The site on this target, a thioesterase domain-containing protein from Burkholderiales, posed a problem of mixed chemistry. A binder had to satisfy the backbone hydrogen-bonding groups of an exposed strand, cover the nonpolar patches beside it and accommodate nearby charges of both signs. All structures and binding effects described here were inferred by computation, and none was observed experimentally.

The target sequence: MQEPISEKSLFAMIANGRLPIPPAARLLGLEVVGATRGTVSLSFNADKAFLNPAGKVQGGMLSAMLDEAMSIATLTSLDQGEHALTMEMKVQFIAAAREGAIRAEGRLIALGDRVAFVEADLLQEGKLIAKGNTTLLVRTSKTSV

The starting design, an 89-residue minibinder: EATEEEIKEVEERARRAAEFVKKNPEITEAYAFVRLPPAKLSKNPEKFKKILEKALREAGVKDPKVTIVPRPDLGENERYFVVYLPKKN

The predicted pose of the binder on its target:
Amino acid sequence: MQEPISEKSLFAMIANGRLPIPPAARLLGLEVVGATRGTVSLSFNADKAFLNPAGKVQGGMLSAMLDEAMSIATLTSLDQGEHALTMEMKVQFIAAAREGAIRAEGRLIALGDRVAFVEADLLQEGKLIAKGNTTLLVRTSKTSV
Amino acid sequence: EATEEEIKEVEERARRAAEFVKKNPEITEAYAFVRLPPAKLSKNPEKFKKILEKALREAGVKDPKVTIVPRPDLGENERYFVVYLPKKN
Repeated sequence: MQEPISEKSLFAMIANGRLPIPPAARLLGLEVVGATRGTVSLSFNADKAFLNPAGKVQGGMLSAMLDEAMSIATLTSLDQGEHALTMEMKVQFIAAAREGAIRAEGRLIALGDRVAFVEADLLQEGKLIAKGNTTLLVRTSKTSV
Repeated sequence: EATEEEIKEVEERARRAAEFVKKNPEITEAYAFVRLPPAKLSKNPEKFKKILEKALREAGVKDPKVTIVPRPDLGENERYFVVYLPKKN
């Protein structure tokens, strides 16, 4: 069953300009390639500042991209007034990543009343560079109207 | 006026959005965000909306709905095209 993304979700409110793009997403160079309920395709940009001394993207920066992708995938399935907080995240670093564009594919696996299980992959030039899974706490925003 | 390169950038983003829809054939609706290339192009958003709509249709998206969204959080005259990709009945 495919349902539309809620027009009152945090995802939709950012999309329609009612809320600003979060600073962390801007730092990571986020662009949304596509989003539907429970699934997102994103593009990030690994800035030169993200590199370790060997010229490869720091694992922590890749982890942030995964976290963002999994959070956004969940936000596409949340209702008005809900948001998601990362409780824990596991990351597998598969291959080294270079400066430049990194694609992310996020997918909501299961959504309960207060918990979401989410997975994501990072790819660079078609090659899998990292995988993540996370448990998110779903919370109701007090500023929601 | 838009350069040939700027138009190709918008068309490439349209193709990426269309690929997302094709990879998820069971979806009924999708969102795609298409950022306007350079800020000076956002001064004529209706022209680029038409270019984007044409490119989406050519890439196989039926009845794309494109909304021009001001993004003052990104800077003066910054805009996103937010594309709503409903499946036809």

The binder's first strand paired with target Val32 and Ala35, while its first helix lay across the target's sheet and a loop reached target Pro20, Ile21 and Arg26. Each candidate was made from the incumbent, the best design so far, and compared with it. All changes refer to binder residues.

The first candidate carried Arg13→Lys/Tyr31→Lys/Asp73→Glu/Gly75→Glu. Arg13 had formed a salt bridge with target Glu31, Tyr31 had rested on target Ile5 and Phe11, Asp73 had met target Pro20, Ile21 and Arg26, and Gly75 had made no steady contact. This binder was predicted to be a stronger hit and became the incumbent. Lys13 kept the bridge, Glu73 lost a backbone hydrogen bond to target Arg26, and Glu75 stayed free. Lys31 preserved the packing and strand pairing while adding a salt bridge to target Glu7. That bridge may have helped, but no change could be credited individually.

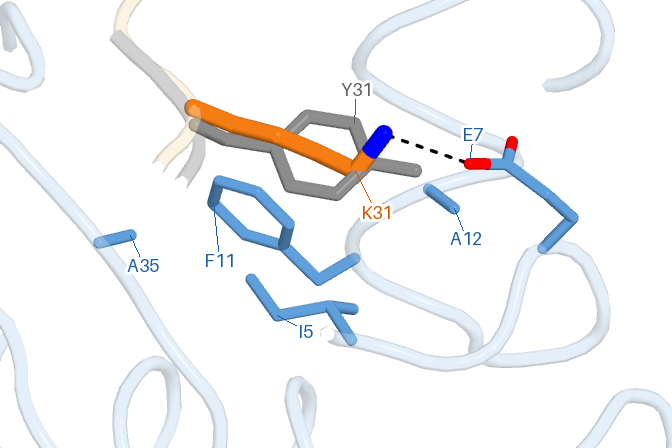
Tyr31→Lys near target Ile5, Glu7, Phe11 and Ala35, with the old side chain gray, the new one orange and target residues blue. These views use one predicted model apiece and draw its polar contacts as dashes; the discussion ignores those that don't recur across predictions.

Next came Arg16→Asn/Ala17→Glu/Ala30→Ser/Arg35→Gln. Arg16 had sat near the like charge of target Arg103, the alanines had grazed target Val33 and Ala35, respectively, and Arg35 had contacted target Glu31 through packing and a backbone hydrogen bond. The sequence was predicted to bind far more loosely and was dropped. No reliable binding arrangement emerged. A carboxylate beside nonpolar target Val33 was one possible cause among several.

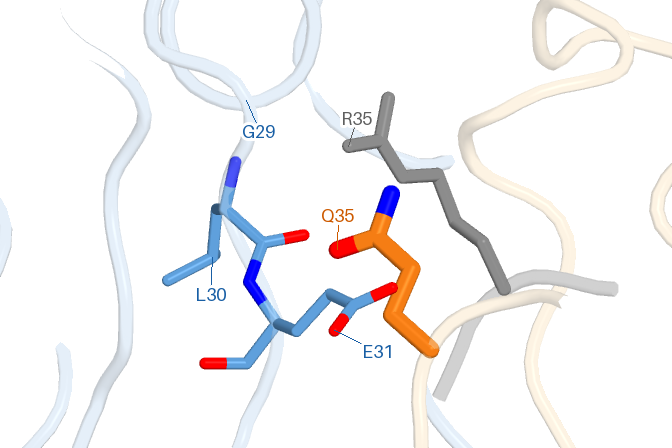
Arg35→Gln laid onto the earlier design's pose, near target Gly29, Leu30 and Glu31.

Ala30→Met/Lys31→Asn/Glu73→Arg/Val82→Tyr altered Ala30 near target Ala35, Lys31 at target Ile5, Glu7 and Phe11, Glu73 at target Pro20 and Ile21, and Val82 against target Ala15. Together these changes were expected to lower affinity sharply, and none was kept. The binder could not be placed with confidence. Larger side chains at positions 30 and 82 might have crowded the fold or interface, though their effects were not separated from the rest.

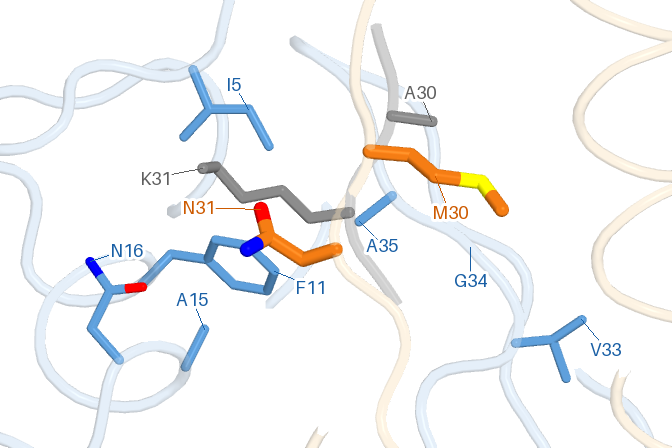
Lys31→Asn and Ala30→Met near target Ile5, Phe11, Val33 and Ala35.

Val82→Arg replaced only the valine, which lay in the binder's third strand against target Ala15. Predicted affinity was severely compromised, and valine stayed. The arginine merely brushed target Glu7, Ala15 and Asn16, and binder Arg71 lost a hydrogen bond to the backbone of target Ala15. A long, charged side chain probably fitted poorly where a compact one had met a methyl group.

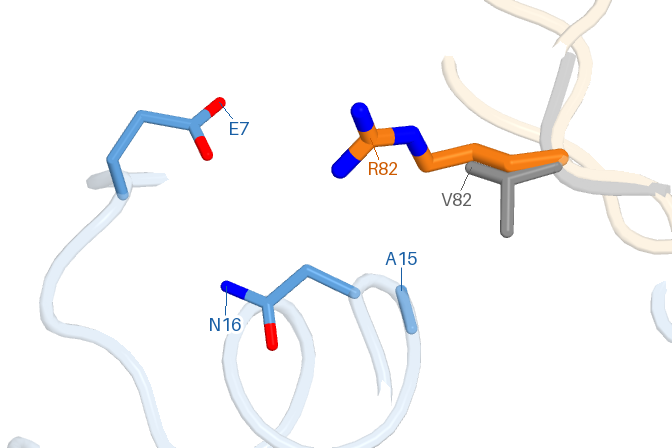
Val82→Arg near target Glu7, Ala15 and Asn16.

Phe20→Ile exchanged a helix residue whose ring had spread over target Gly34, Ala35, Thr36, Thr39, Val40 and Ser41. The resulting binder was modelled as a much weaker hit and was set aside. It had no dependable docked position. Hydrophobicity alone seemed insufficient: glycine and its small neighbours offer a shallow surface that a flat ring can cover better than a branched chain.

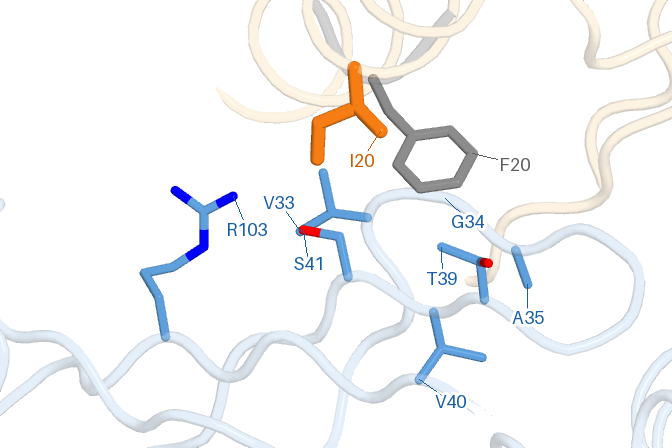
Phe20→Ile laid onto the earlier design's pose, near target Gly34, Ala35, Thr39 and Ser41.

Ala17→Met lengthened a residue on the same helix that had scarcely reached target Val33. This sequence was predicted to bind more tightly and became the incumbent. Met17 now packed against that valine, as did binder Ala32, and binder Phe33 gained contact with target Ile21, although Lys31 left target Ile5. The flexible, nonpolar methionine probably filled space that alanine had left open.

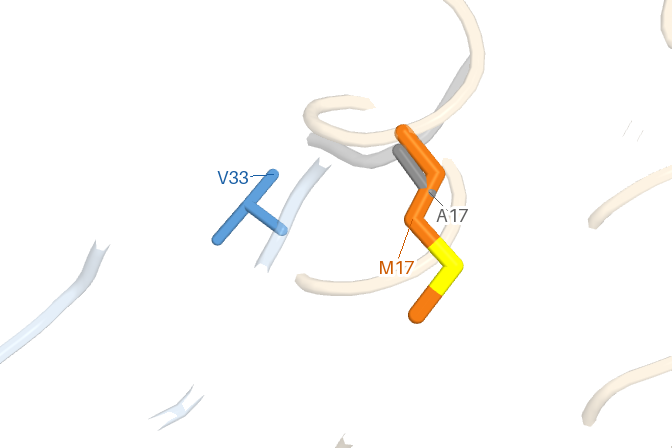
Ala17→Met beside target Val33.

Phe20→Glu put a carboxylate in place of the ring covering the target's Gly34 to Ser41 patch. The change was expected to lower affinity greatly and was not retained. Glu20 touched target Val33 and Gly34 and hydrogen-bonded to target Ser41, but covered less of the patch and approached the like charge of target Glu105. The new bond apparently could not make up for the lost ring and the likely repulsion.

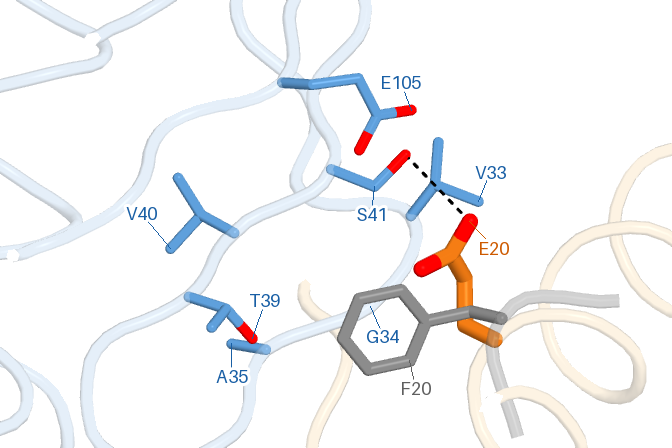
Phe20→Glu near target Val33, Gly34, Ser41 and Glu105.

Arg16→Met/Phe20→Ala/Glu26→Ile/Arg35→Gln again involved that ring. Arg16 had leaned on target Val33 and Arg103, Glu26 had shared a backbone hydrogen bond with target Gln2, and Arg35 had rested on target Glu31. Computed affinity was heavily compromised, so the incumbent stood. No convincing complex was obtained. Losing the ring could have sufficed, given the single changes at position 20, but the others may have contributed.

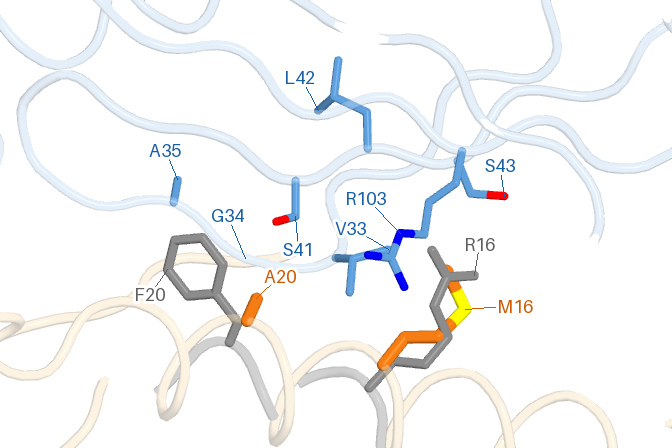
Phe20→Ala and Arg16→Met near target Val33, Gly34, Ser41 and Arg103.

Lys13→Asn changed the helix residue that had formed a salt bridge with target Glu31. The binder with this change was predicted to be a far weaker hit and was discarded. Its placement on the target became uncertain. Asparagine is short and neutral, whereas arginine and lysine had both made the bridge, suggesting that the position needed a positive charge with reach.

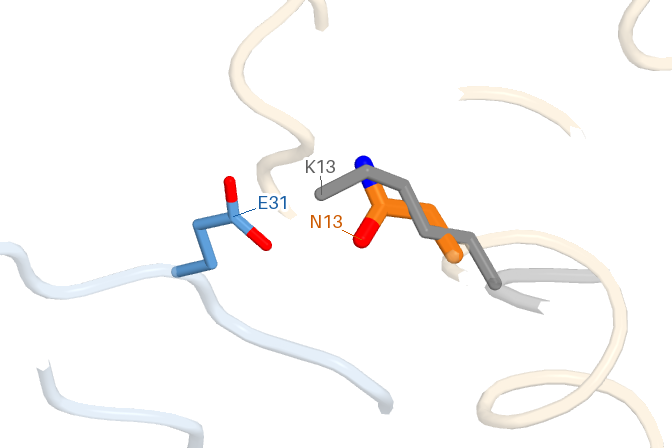
Lys13→Asn near target Glu31.

Lys13→Leu/Phe20→Leu/Glu26→Phe/Glu78→Ile combined changes at the bridge to target Glu31, the ring on the target's sheet, the backbone link to target Gln2 and a salt bridge from Glu78 to target Arg26. The sequence was modelled as binding much more loosely and was not adopted. It too lacked a trustworthy pose. Positions 13 and 20 had each been sensitive alone, so little could be concluded about 26 or 78.

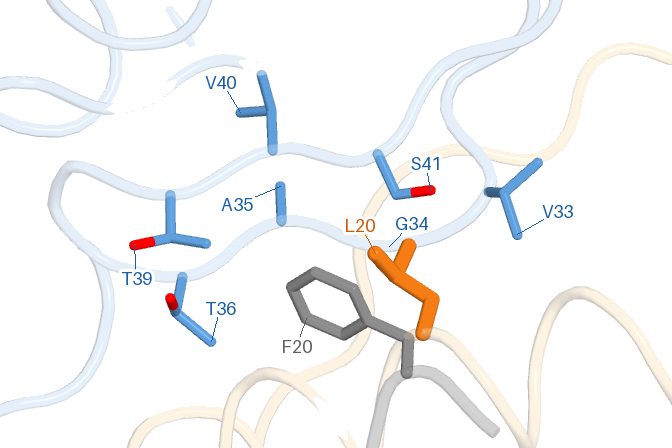
Phe20→Leu laid onto the earlier design's pose, near target Gly34, Ala35, Thr36 and Ser41.

Asn24→Arg changed a loop residue that had only skimmed target Thr39. It was expected to raise affinity, and this candidate became the incumbent. Arg24 made just glancing contact with target Thr39 and Glu105, while binder Phe20 and Ile27 lost contact with target Val40 and Gln2, respectively. The contacts did not explain the gain, though longer-range attraction to target Glu105 was possible.

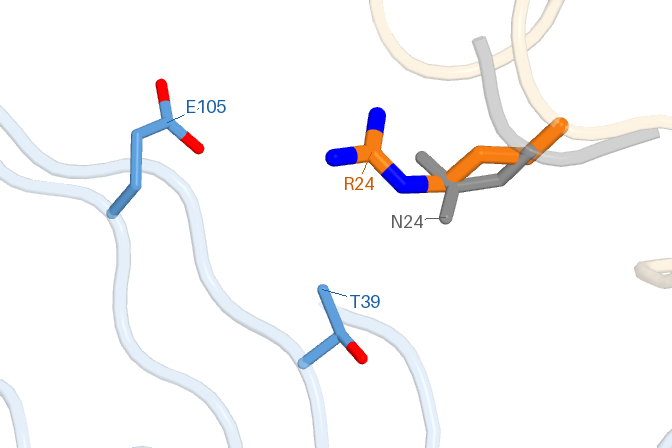
Asn24→Arg near target Thr39 and Glu105.

Glu26→Asp shortened a loop residue whose backbone had hydrogen-bonded to that of target Gln2. Predicted affinity was essentially unaltered, and glutamate stayed. Asp26 kept the bond, and binder Arg24 gained one to target Thr36. A main-chain contact presumably depended little on side-chain length.

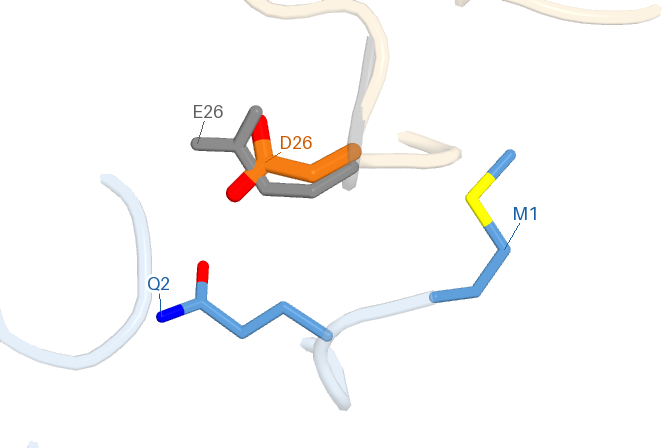
Glu26→Asp near target Met1 and Gln2.

Val34→Ile enlarged a strand residue that had packed against target Glu31. The binder was predicted to be a comparable hit and did not displace the incumbent. Ile34 made the same contact, so the extra carbon seemed to add little. A new salt bridge between binder Arg24 and target Glu105 brought no evident benefit either.

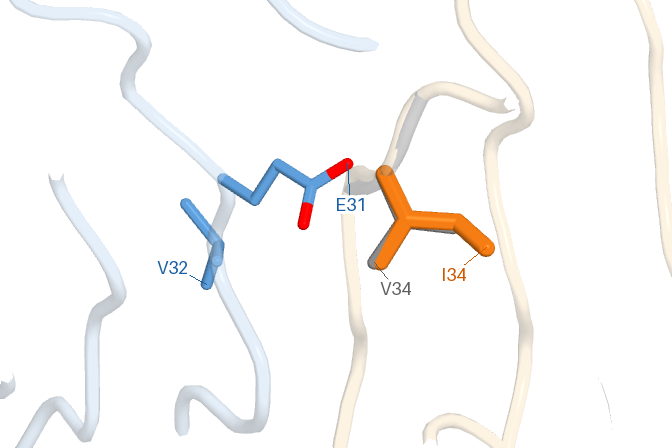
Val34→Ile near target Glu31 and Val32.

Arg16→Asp/Glu29→Gln/Lys31→Gln/Glu78→Arg altered several charges. Arg16 had lain against target Arg103, Glu29 against target Pro4 and Lys31 against target Phe11, while Lys31 and Glu78 had formed salt bridges to target Glu7 and Arg26, respectively. The sequence was modelled as binding with about the same tightness, and the incumbent remained. Asp16 now bridged to target Arg103, Gln29 stayed on target Pro4, Gln31 kept only its backbone pairing, and Arg78 had no steady partner. Elsewhere, binder Arg24 bridged to target Glu105 and Met17 left target Val33. Gains and losses may have cancelled.

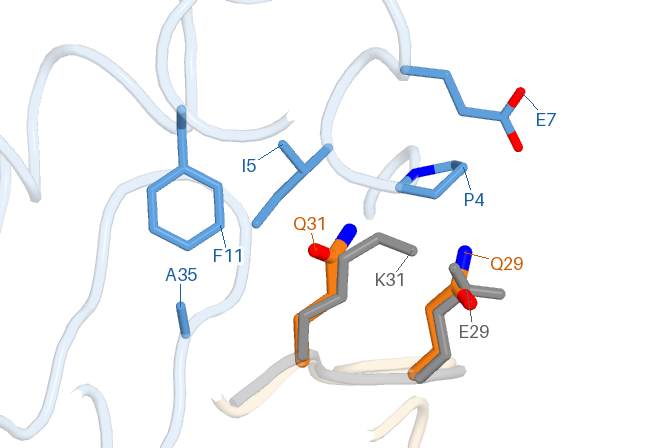
Lys31→Gln and Glu29→Gln near target Pro4, Glu7, Phe11 and Ala35.

Glu29→Tyr changed only the strand residue lying on target Pro4. It was expected to lower affinity and was not kept. Tyr29 still packed on the proline and added a hydrogen bond to the backbone of target Ile5, so the contacts gave no clear reason for the decline.

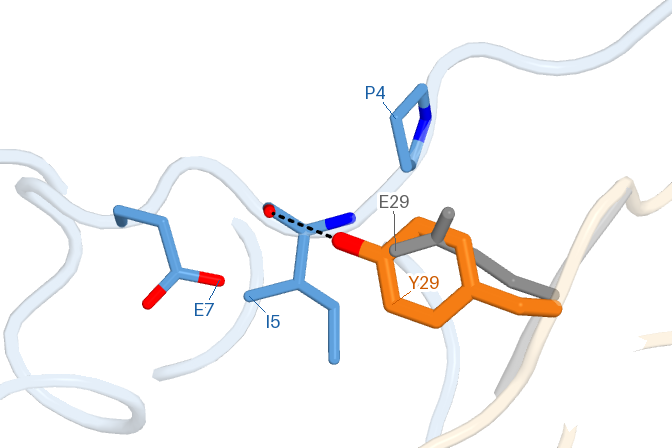
Glu29→Tyr near target Pro4, Ile5 and Glu7.

Thr28→Lys replaced a loop residue that had made slight contact with target Met1 and Gln2. Computed affinity was about unaltered, and threonine was retained. Lys28 packed against target Met1, but contact with a probably mobile chain end may have been worth little.

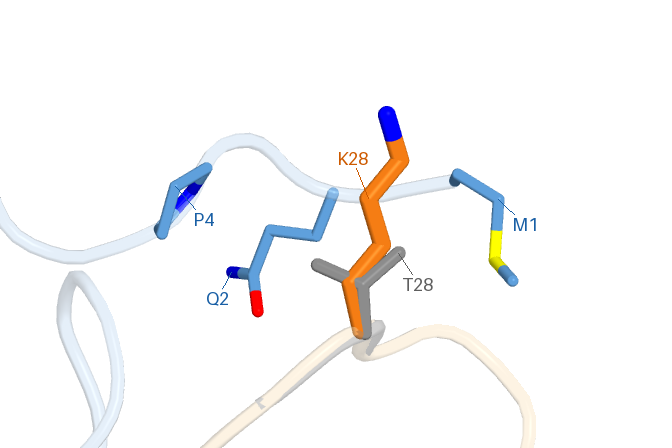
Thr28→Lys near target Met1, Gln2 and Pro4.

Lys31→Ile changed the residue that had bridged to target Glu7, packed on target Phe11 and paired with target Ala35. This binder was predicted to be a comparable hit, leaving the incumbent in place. Ile31 gave up the bridge but kept the pairing and packed on both target Ile5 and Phe11, while binder Met17 slipped from target Val33. Nonpolar contact apparently could stand in for the charge pair.

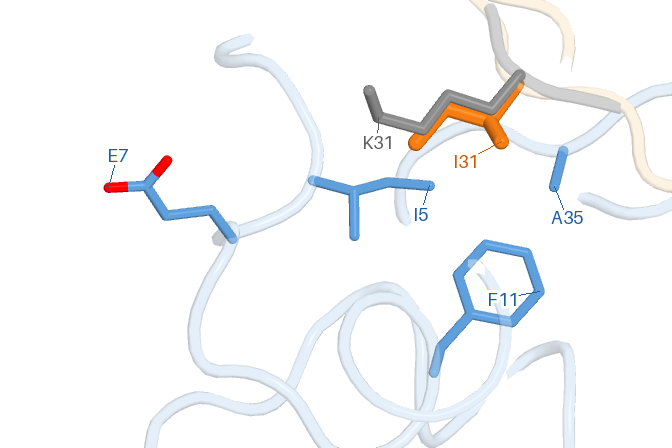
Lys31→Ile near target Ile5, Glu7, Phe11 and Ala35.

The best design overall carried Arg13→Lys/Ala17→Met/Asn24→Arg/Tyr31→Lys/Asp73→Glu/Gly75→Glu. It was predicted to bind far better than the starting design, with a confidently modelled interface.

Its sequence: EATEEEIKEVEEKARRMAEFVKKRPEITEAKAFVRLPPAKLSKNPEKFKKILEKALREAGVKDPKVTIVPRPELEENERYFVVYLPKKN

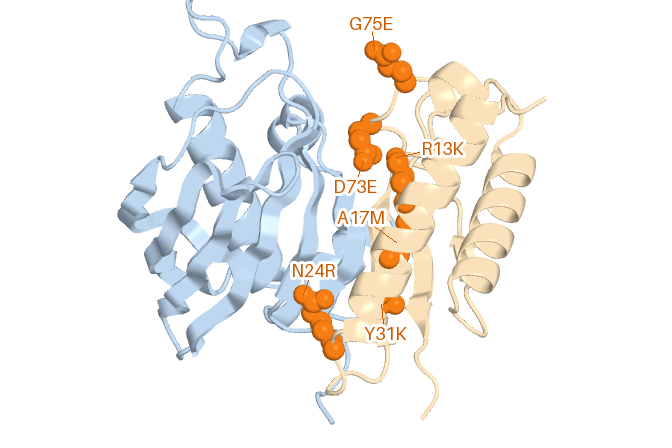
The whole final complex, with the target pale blue, the binder pale orange and side chains differing from the start shown as orange spheres.

The predictions favored a binder that paired its backbone at positions 31 and 33 with target Ala35 and Val32 and supported that pairing with well-matched side chains. The clearest preferences were phenylalanine at 20 over the shallow patch around target Gly34, a long positive residue at 13 facing target Glu31, and compact, nonpolar valine at 82 against target Ala15. Methionine at 17 beside target Val33 and arginine at 24 each helped, the latter for uncertain reasons. Binder Phe33, Arg71, Glu73 and Tyr80 also gathered around target Ile21, but were never tested individually.

Conservative changes at binder positions 26 and 34, lysine at 28 and isoleucine at 31 were tolerated without benefit. The predictions argued against losing the ring at 20 or the charge at 13, and against arginine at 82 or tyrosine at 29, even where a replacement offered a new hydrogen bond.